The target was FliJ, a helical protein of the bacterial flagellar export apparatus. Its site lay along neighbouring helices, where exposed aromatic and aliphatic side chains sat among charged and polar ones. The binder was a helical miniprotein of 63 residues. All structures and outcomes described here were computed, and none was measured.

Target sequence: MADLDPLIRFRKHTVDEKQKILSQLYRDAENLERQRQAIIDKMEREKKLAEEMNAPEALTYLGRYLEGARKKVKIYDAAIKKIEIRIVAAQEDIREAFAEQKKVEITQANRKAEEKKARDHKDDQEMDDIALDGFRRKKDE

Starting binder: SILAEAQEAAEKILKSGGDKYDKLLELFDLFDEAFRRMRESRDSDGKEIAELQSFRSKVLKSL

A model of the two together, with the target as the first chain:
């Protein structure tokens, strides 16, 4: 009688470990998006300041600042896309690990149900045999 | 809004009596669809995407 409980516990642990990996990826994406947005917000503030100053020197500074800031945003965009690909892969790993866990759980449930049916049948047959044997002894006497 | 709709649907999934991992798989689909809608919408901004990301992290941690 093979007990699958250790395998089920192992597969649940595997799903939990993959969930921790996904949790970190979610936080990494969160941090990257926050940093990207901070740059965008500063670009908007610098645009408003340059408009208020309305001076050639302020417009020259703004142009140089925006060029550098746009490059930084592109770097964050690329990093976010890479993290999103990793998130998709980690989510698929969890789907696969959970599917395997459910297969083992279903197999064990079926085995336990079959073993219970066999025990119930054997118990019923032993009761019938006891009753029949008692009848036979009584009749021969 | 897309954000509000996603949050409401996610809370219903979390409160359901189902298995933890079934909830997780449903939440993956929910968040993936919500992000897709946000990125295709001209009215969504990066702030709403960040808020949904923060909510997603909290939901995963709660499970």
């Amino acid at each position: 009688m093979a007990d699958l409980d250790p395998l089920i516990r192992f597969r649940k642990h595997t799903v939990d470990e993959k969930q921790k990996i996904l949790s970190q990826l979610y936080r990494d994406a969160e941090n990257l998006e926050r940093q990207r947005q901070a740059i965008i917000d500063k670009m908007e503030r610098e645009k408003k300041l340059a408009e208020e100053m309305n001076a050639p020197e302020a417009l020259t500074y703004l142009g140089r600042y925006l060029e550098g800031a746009r490059k930084k945003v592109k770097i964050y965009d690329a990093a976010i896309k890479k993290i999103e690909i990793r998130i998709v892969a980690a989510q698929e790993d969890i789907r696969e690990a959970f599917a395997e866990q459910k297969k083992v759980e279903i197999t064990q449930a079926n085995r336990k149900a079959e073993e219970k049916k066999a025990r119930d049948h054997k118990d019923d047959q032993e009761m019938d045999d006891i009753a029949l044997d008692g009848f036979r002894r009584k009749k021969d006497e | 809004s897309i954000l509000a709709e996603a949050q409401e649907a996610a809370e219903k999934i979390l409160k359901s009596g189902g298995d933890k991992y079934d909830k997780l798989l449903e939440l993956f689909d929910l968040f993936d669809e919500a992000f897709r809608r946000m990125r295709e919408s001209r009215d969504s901004d990066g702030k709403e995407i960040a808020e949904l990301q923060s909510f997603r992290s909290k939901v995963l941690k709660s499970l």

In the starting model, binder helix 2 laid Y21 and L25 against target F98, and F28 against target L22, Q91, I94 and R95. Binder D29 and R39 formed salt bridges with target R95 and E84, respectively. On helix 3, binder L60 rested on target L22, S23 and Y26. This design was the first running best, and each candidate made its replacements in the running best of the time.

The first candidate, L25Y with F28Y, was expected to hurt binding badly. Both binder residues had offered purely hydrocarbon side chains to the surface around target I94, R95 and F98, and with the tyrosines no reliable complex emerged. Extra bulk at 25, or a hydroxyl group pushed into the greasy patch at 28, could have been responsible.

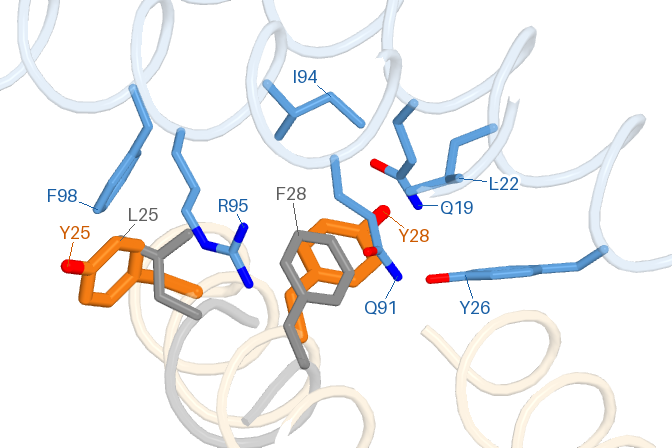
F28Y and L25Y are shown near target L22, I94, R95 and F98, with old side chains gray, new ones orange and target residues blue. Throughout, dashed lines are the polar contacts of just the one model drawn; the discussion ignores those that don't recur across predictions.

R56A and S57R together were expected to help. Alanine at binder 56 still touched target Y26, as arginine had. Binder 57 gave up its hydrogen bond to target E30 and lay across target S23 and R27, where the long arginine stem may have added enough packing to offset the nearby like charge. Binder F35 also reached target Y26, and binder R39 paired with target E33, although some contact with target F98 was lost. Neither replacement could be credited alone, and both entered the running best.

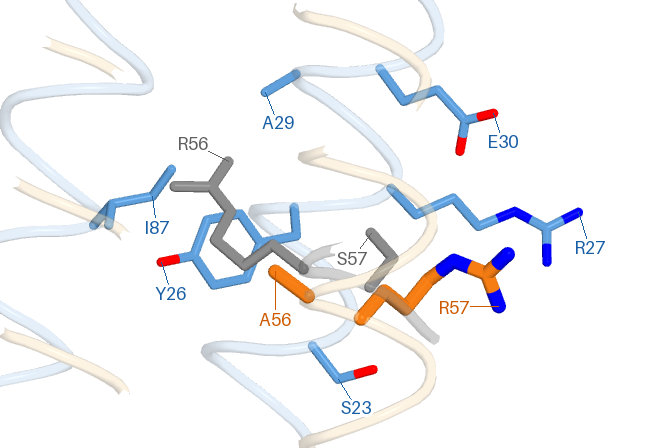
S57R and R56A are shown with target S23, Y26, R27 and E30.

A large loss was expected from G46Y, E51D and K61H. Binder G46 had hydrogen-bonded through its backbone to target Q37, whereas the tyrosine engaged target E33 and R36. Binder D51 gained a salt bridge to target R34, while position 61 lost its faint contact with target S23. Binder K47 and A50 also lost packing, suggesting that the ring disturbed the close approach a glycine allowed. The candidate was discarded.

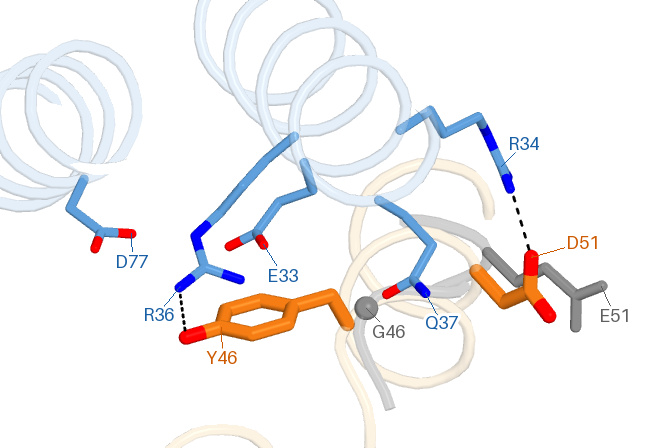
G46Y and E51D are shown beside target E33, R34, R36 and Q37.

The pair L25I and A50Y was expected to hurt severely and was dropped. Isoleucine, which branches closer to the backbone, lost the leucine's contact with target R95. Tyrosine kept the alanine's contacts with target E30, E33 and R34 and extended to Q37, but binder K47 came away from that glutamine. The larger residue may have propped the helices apart.

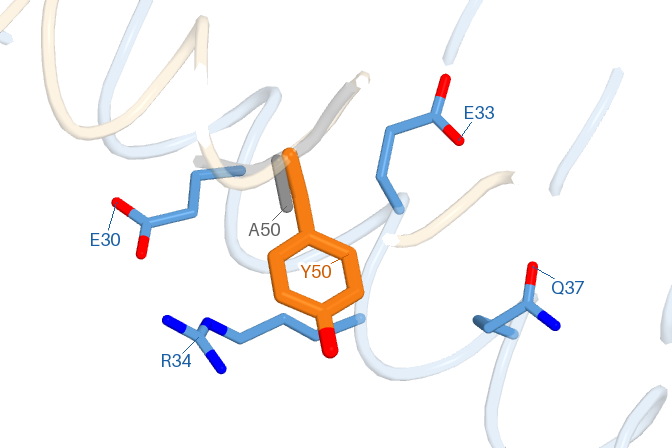
A50Y is shown against target E30, E33, R34 and Q37.

Y21R, A50L and E51A were also expected to hurt greatly. Binder R21 stayed on target F98 and added a salt bridge to target E105, binder L50 kept the alanine's partners, and position 51 no longer brushed target R34. However, binder G46 and Q53 lost their hydrogen bonds to target Q37 and the E30 backbone. Bulk at 50 was again a possible cause, and the running best stood.

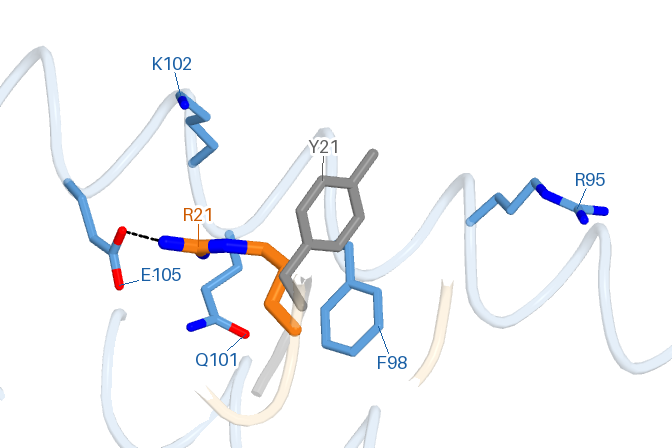
Y21R is shown near target F98 and E105.

For D19L, A56G and L60Y, the expectation was much weaker binding, with no dependable placement on FliJ. Binder D19 had formed a loop salt bridge with target K102, which leucine could not make. Glycine removed the methyl group facing target Y26 and probably loosened helix 3, while tyrosine may have crowded the leucine's seat on target L22, S23 and Y26. None was kept.

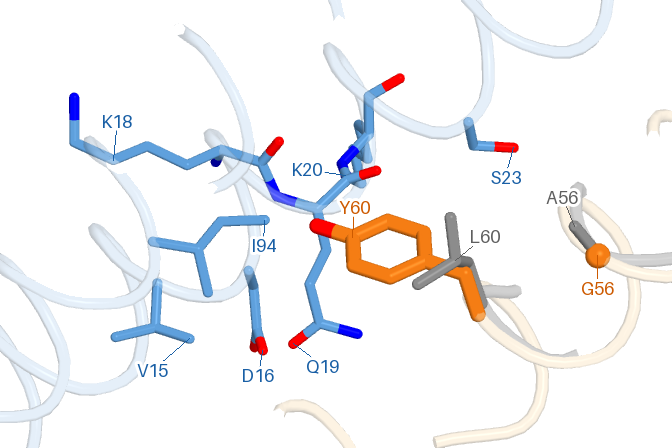
L60Y and A56G are laid onto the earlier design's pose, near target Q19, S23 and I94.

Combining L24F, I49L and Q53R was expected to hurt heavily. Binder L24 had touched target Q19 and F98, and binder I49 had touched target E33. Binder Q53 had fitted against target Y26, A29 and E30, hydrogen-bonding to the backbone of the last. The rejected candidate had no trustworthy pose, so poor fit of the reshaped side chains remained only a guess.

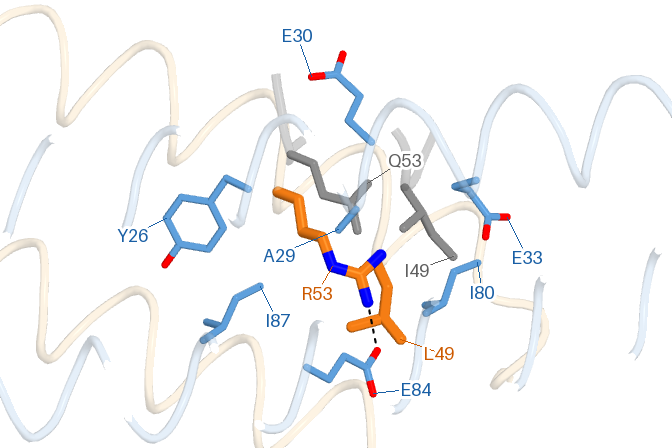
Q53R and I49L are shown with target Y26, A29, E30 and E33.

D29N with R39Y was expected to do serious harm, and the model could not settle on a complex. Binder D29 had only grazed target R95 in the running best, but binder R39 had bridged target E33 and E84. Removing a positive charge from between those carboxylates was a plausible cost, and both original residues stayed.

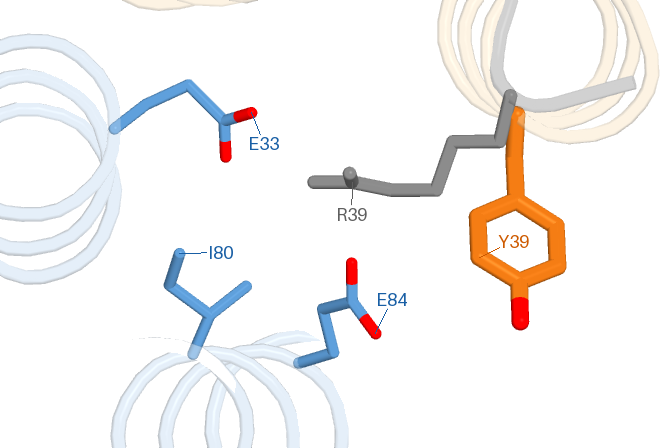
R39Y is laid onto the earlier design's pose, beside target E33, I80 and E84.

Little change was expected from D45T, K47D and Q53H. Binder loop position 45 remained at the margin of target Q37. Binder D47 gained a salt bridge to target R34 but approached the like charge of target D41, effects that may have cancelled. Histidine at 53 preserved the packing on target Y26, A29 and E30 without the glutamine's hydrogen bond. The running best was unchanged.

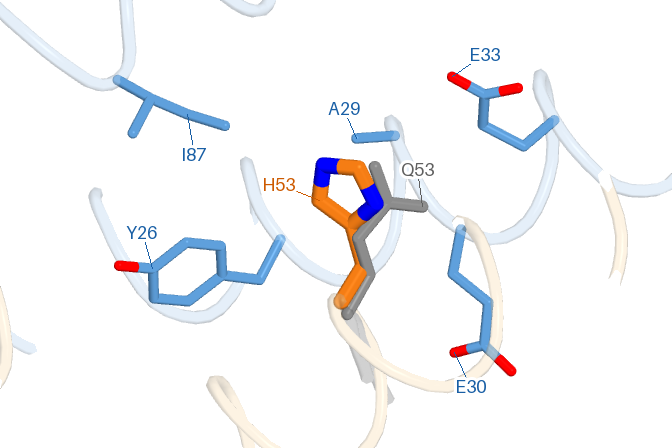
Q53H is shown against target Y26, A29 and E30.

Y21Q, R39L and E51S were expected to hurt markedly and were set aside. No credible pose remained. Binder Y21 had rested on target F98 and binder E51 had scarcely reached target R34, while leucine at 39 could not reproduce the arginine's bridges to target E33 and E84. That fitted a need for the positive charge, without isolating it.

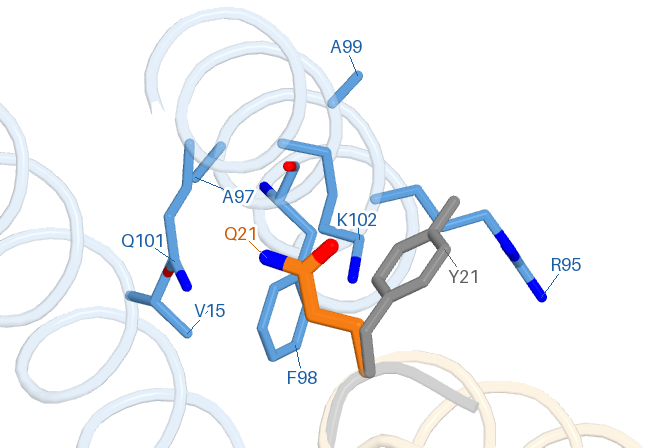
Y21Q is laid onto the earlier design's pose, near target F98, Q101 and K102.

Q53H paired with L60Q was expected to neither help nor hurt. The histidine again kept the packing at 53 and lost the hydrogen bond. Glutamine at binder 60 still lay on target L22 and Y26, and its amide allowed new hydrogen bonds to target Q19 and S23. This partly polar patch apparently accepted a polar residue near leucine's size, but the pair was not adopted.

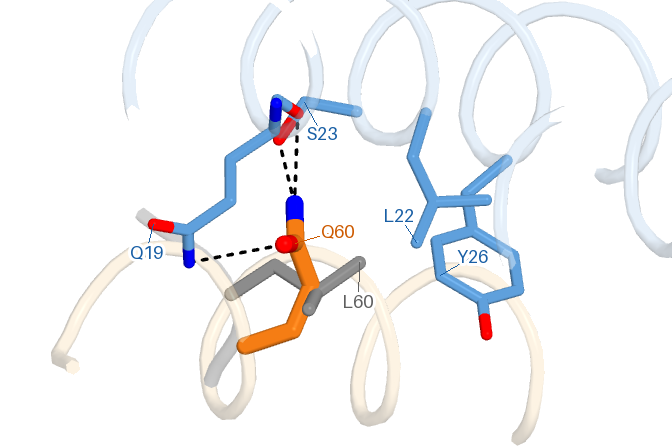
L60Q is shown among target Q19, L22, S23 and Y26.

A steep drop was expected with E51M and Q53E, which left the binding arrangement unresolved. Methionine removed a negative charge from the fringe of target R34. Glutamate kept the shape of binder Q53 but could no longer donate a hydrogen bond, and it would have sat near acidic target E30, a likely mismatch. Neither was carried forward.

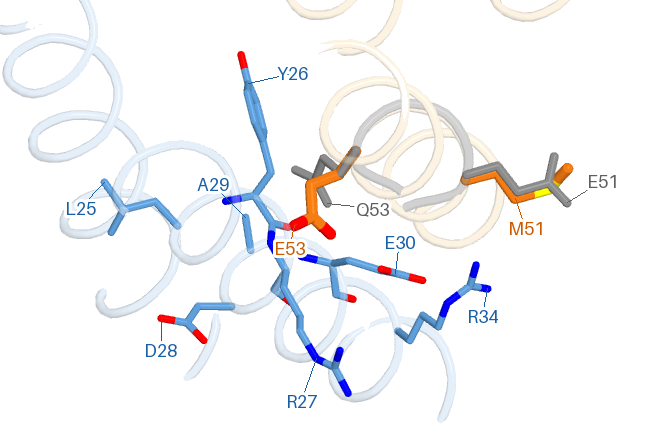
Q53E and E51M are laid onto the earlier design's pose, near target Y26, A29, E30 and R34.

Y21Q, K47E and Q53H were expected to leave binding about where it was. Glutamine at binder 21 held on to target F98 and hydrogen-bonded to target Q101, so a ring did not seem essential there. Binder 47 traded packing on target Q37 for a salt bridge with target R34, and binder H53 touched target A29 and E30 but not Y26. The running best remained in place.

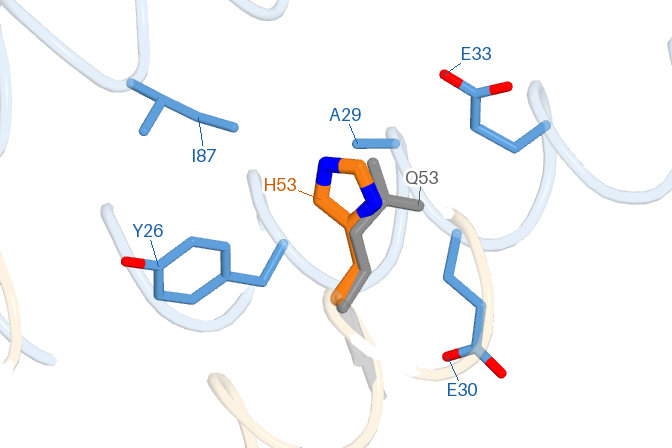
Q53H is shown with target Y26, A29, E30 and E33.

L25W together with I49E was expected to hurt a great deal, and no convincing complex formed in the model. Tryptophan put a much larger group where leucine had met target R95, and glutamate put a negative charge where isoleucine had met target E33. Crowding, repulsion or both could have explained the result, and the candidate was dropped.

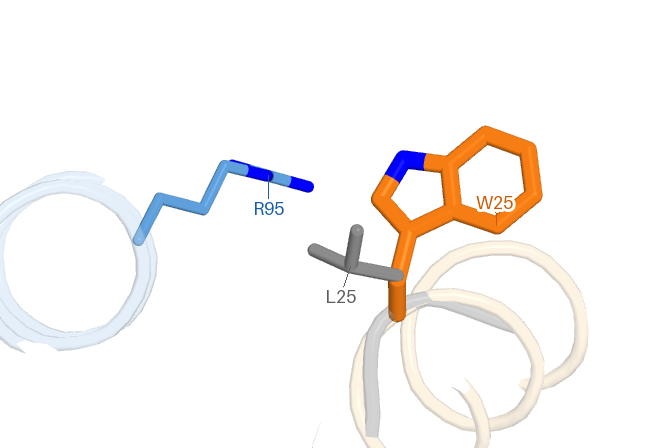
L25W is laid onto the earlier design's pose, next to target R95.

The candidate with L25F and I49T was likewise expected to hurt sharply, lacked a reliable pose and was discarded. Threonine offered target E33 less hydrocarbon surface than isoleucine had. Phenylalanine, like the other replacements at 25, changed the shape presented to target R95. Leucine seemed to suit that spot, although it had never been replaced alone.

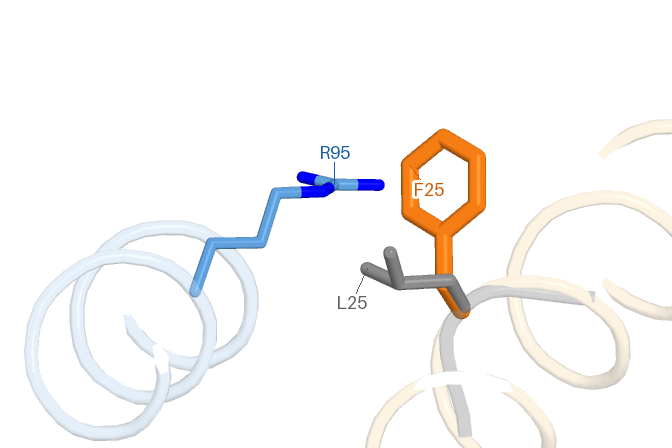
L25F is laid onto the earlier design's pose, facing target R95.

Y21R and D45G were expected to be very damaging and were not retained. The tyrosine had lain on target F98 and the aspartate had just skimmed target Q37, but the candidate could not be placed with confidence. Arginine near basic target R95 and K102, or a floppier loop, might have mattered; the contacts did not settle it.

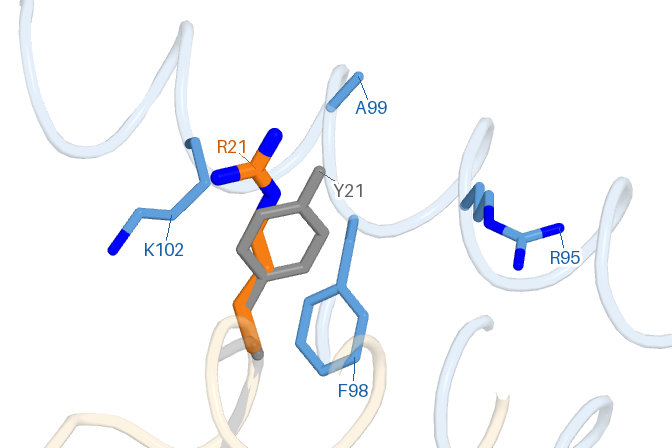
Y21R is laid onto the earlier design's pose, among target R95, F98 and K102.

The combination of Y21Q, F31H and Q53H was expected to help. Binder Q21 again touched target F98 and hydrogen-bonded to Q101. Binder H31 packed against target Y26, which the phenylalanine had hardly reached, and binder H53 exchanged its hydrogen bond to the target E30 backbone for one to target E84. Binder L25 regained target F98 and binder D29 regained its bridge to target R95, though binder K20 lost its polar contacts. Y21Q and Q53H had been neutral alongside K47E, which pointed toward F31H, perhaps acting with H53, without proving it. All three joined the running best.

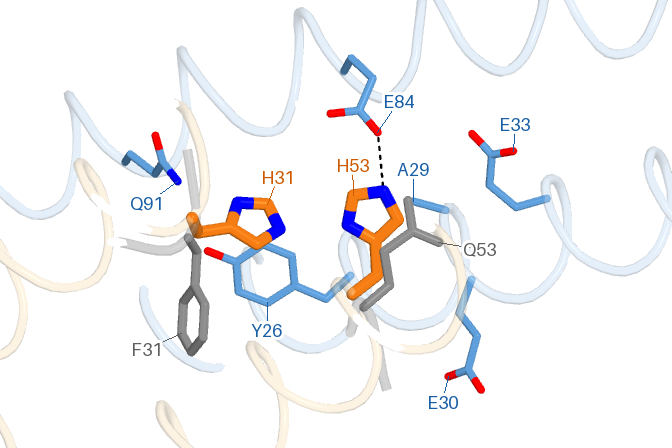
Q53H and F31H are shown with target Y26, A29, E30 and E84.

No real difference was expected from F28V, D32A and H53Y. Valine at binder 28 kept target Q91 but lost L22 and I94, and alanine at 32 lost the hydrogen bond to target Q91. Tyrosine at 53 gave up the bond to target E84 while spreading onto target Y26, E33 and I87, and binder L24 moved onto target I94. These gains may have balanced the losses, and the running best was kept.

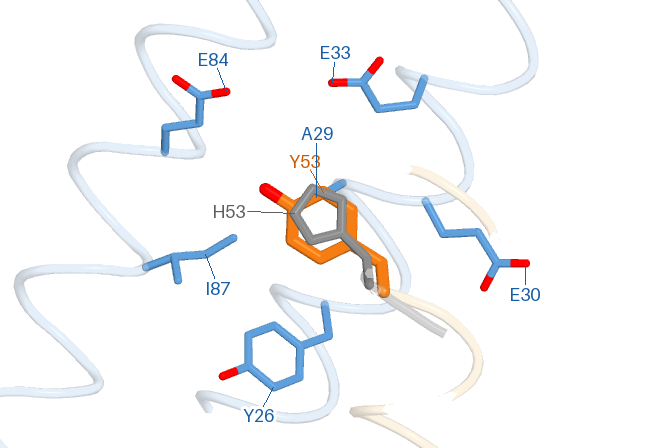
H53Y is shown against target Y26, A29, E30, E33 and I87.

The best design overall carried Y21Q, F31H, Q53H, R56A and S57R. It was predicted to bind far better than the start, with a confidently modelled interface.

Final binder: SILAEAQEAAEKILKSGGDKQDKLLELFDLHDEAFRRMRESRDSDGKEIAELHSFARKVLKSL

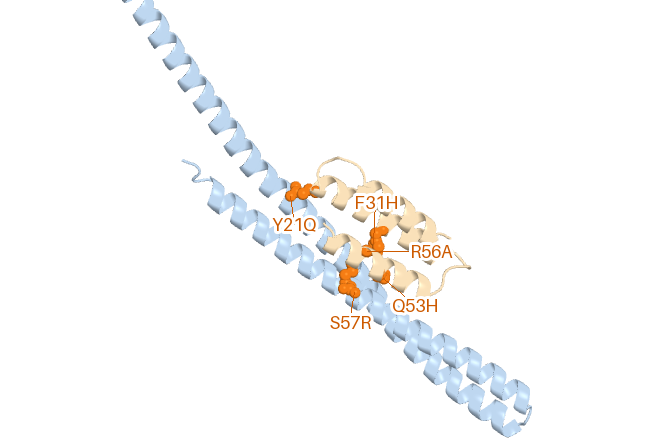
The whole final complex is shown with the target pale blue, the binder pale orange and side chains that differ from the start as orange spheres.

Taken together, the predictions favored a binder that covered target L22, Y26, I94 and F98 with closely fitting side chains. On helix 2, that meant leucines at 24 and 25, glutamine at 21 reaching target Q101, histidine at 31 against target Y26, and aspartates at 29 and 32 for target R95 and Q91. Phenylalanine at 28 covered target L22 and I94, though valine was tolerated when other contacts grew. On helix 3, the predictions favored small residues at 46, 50 and 56, isoleucine at 49, an uncharged hydrogen-bonding residue at 53, arginine at 57, and leucine or glutamine at 60.

They went against candidates with rings or isoleucine at 25, bulk at 46 or 50, tyrosine at 60, arginine at 21, a charge at 53, or the loss of binder R39, I49 or E51. Because replacements always came in groups, these were patterns rather than isolated effects. New salt bridges at the edge of the site did not by themselves signal better predicted binding.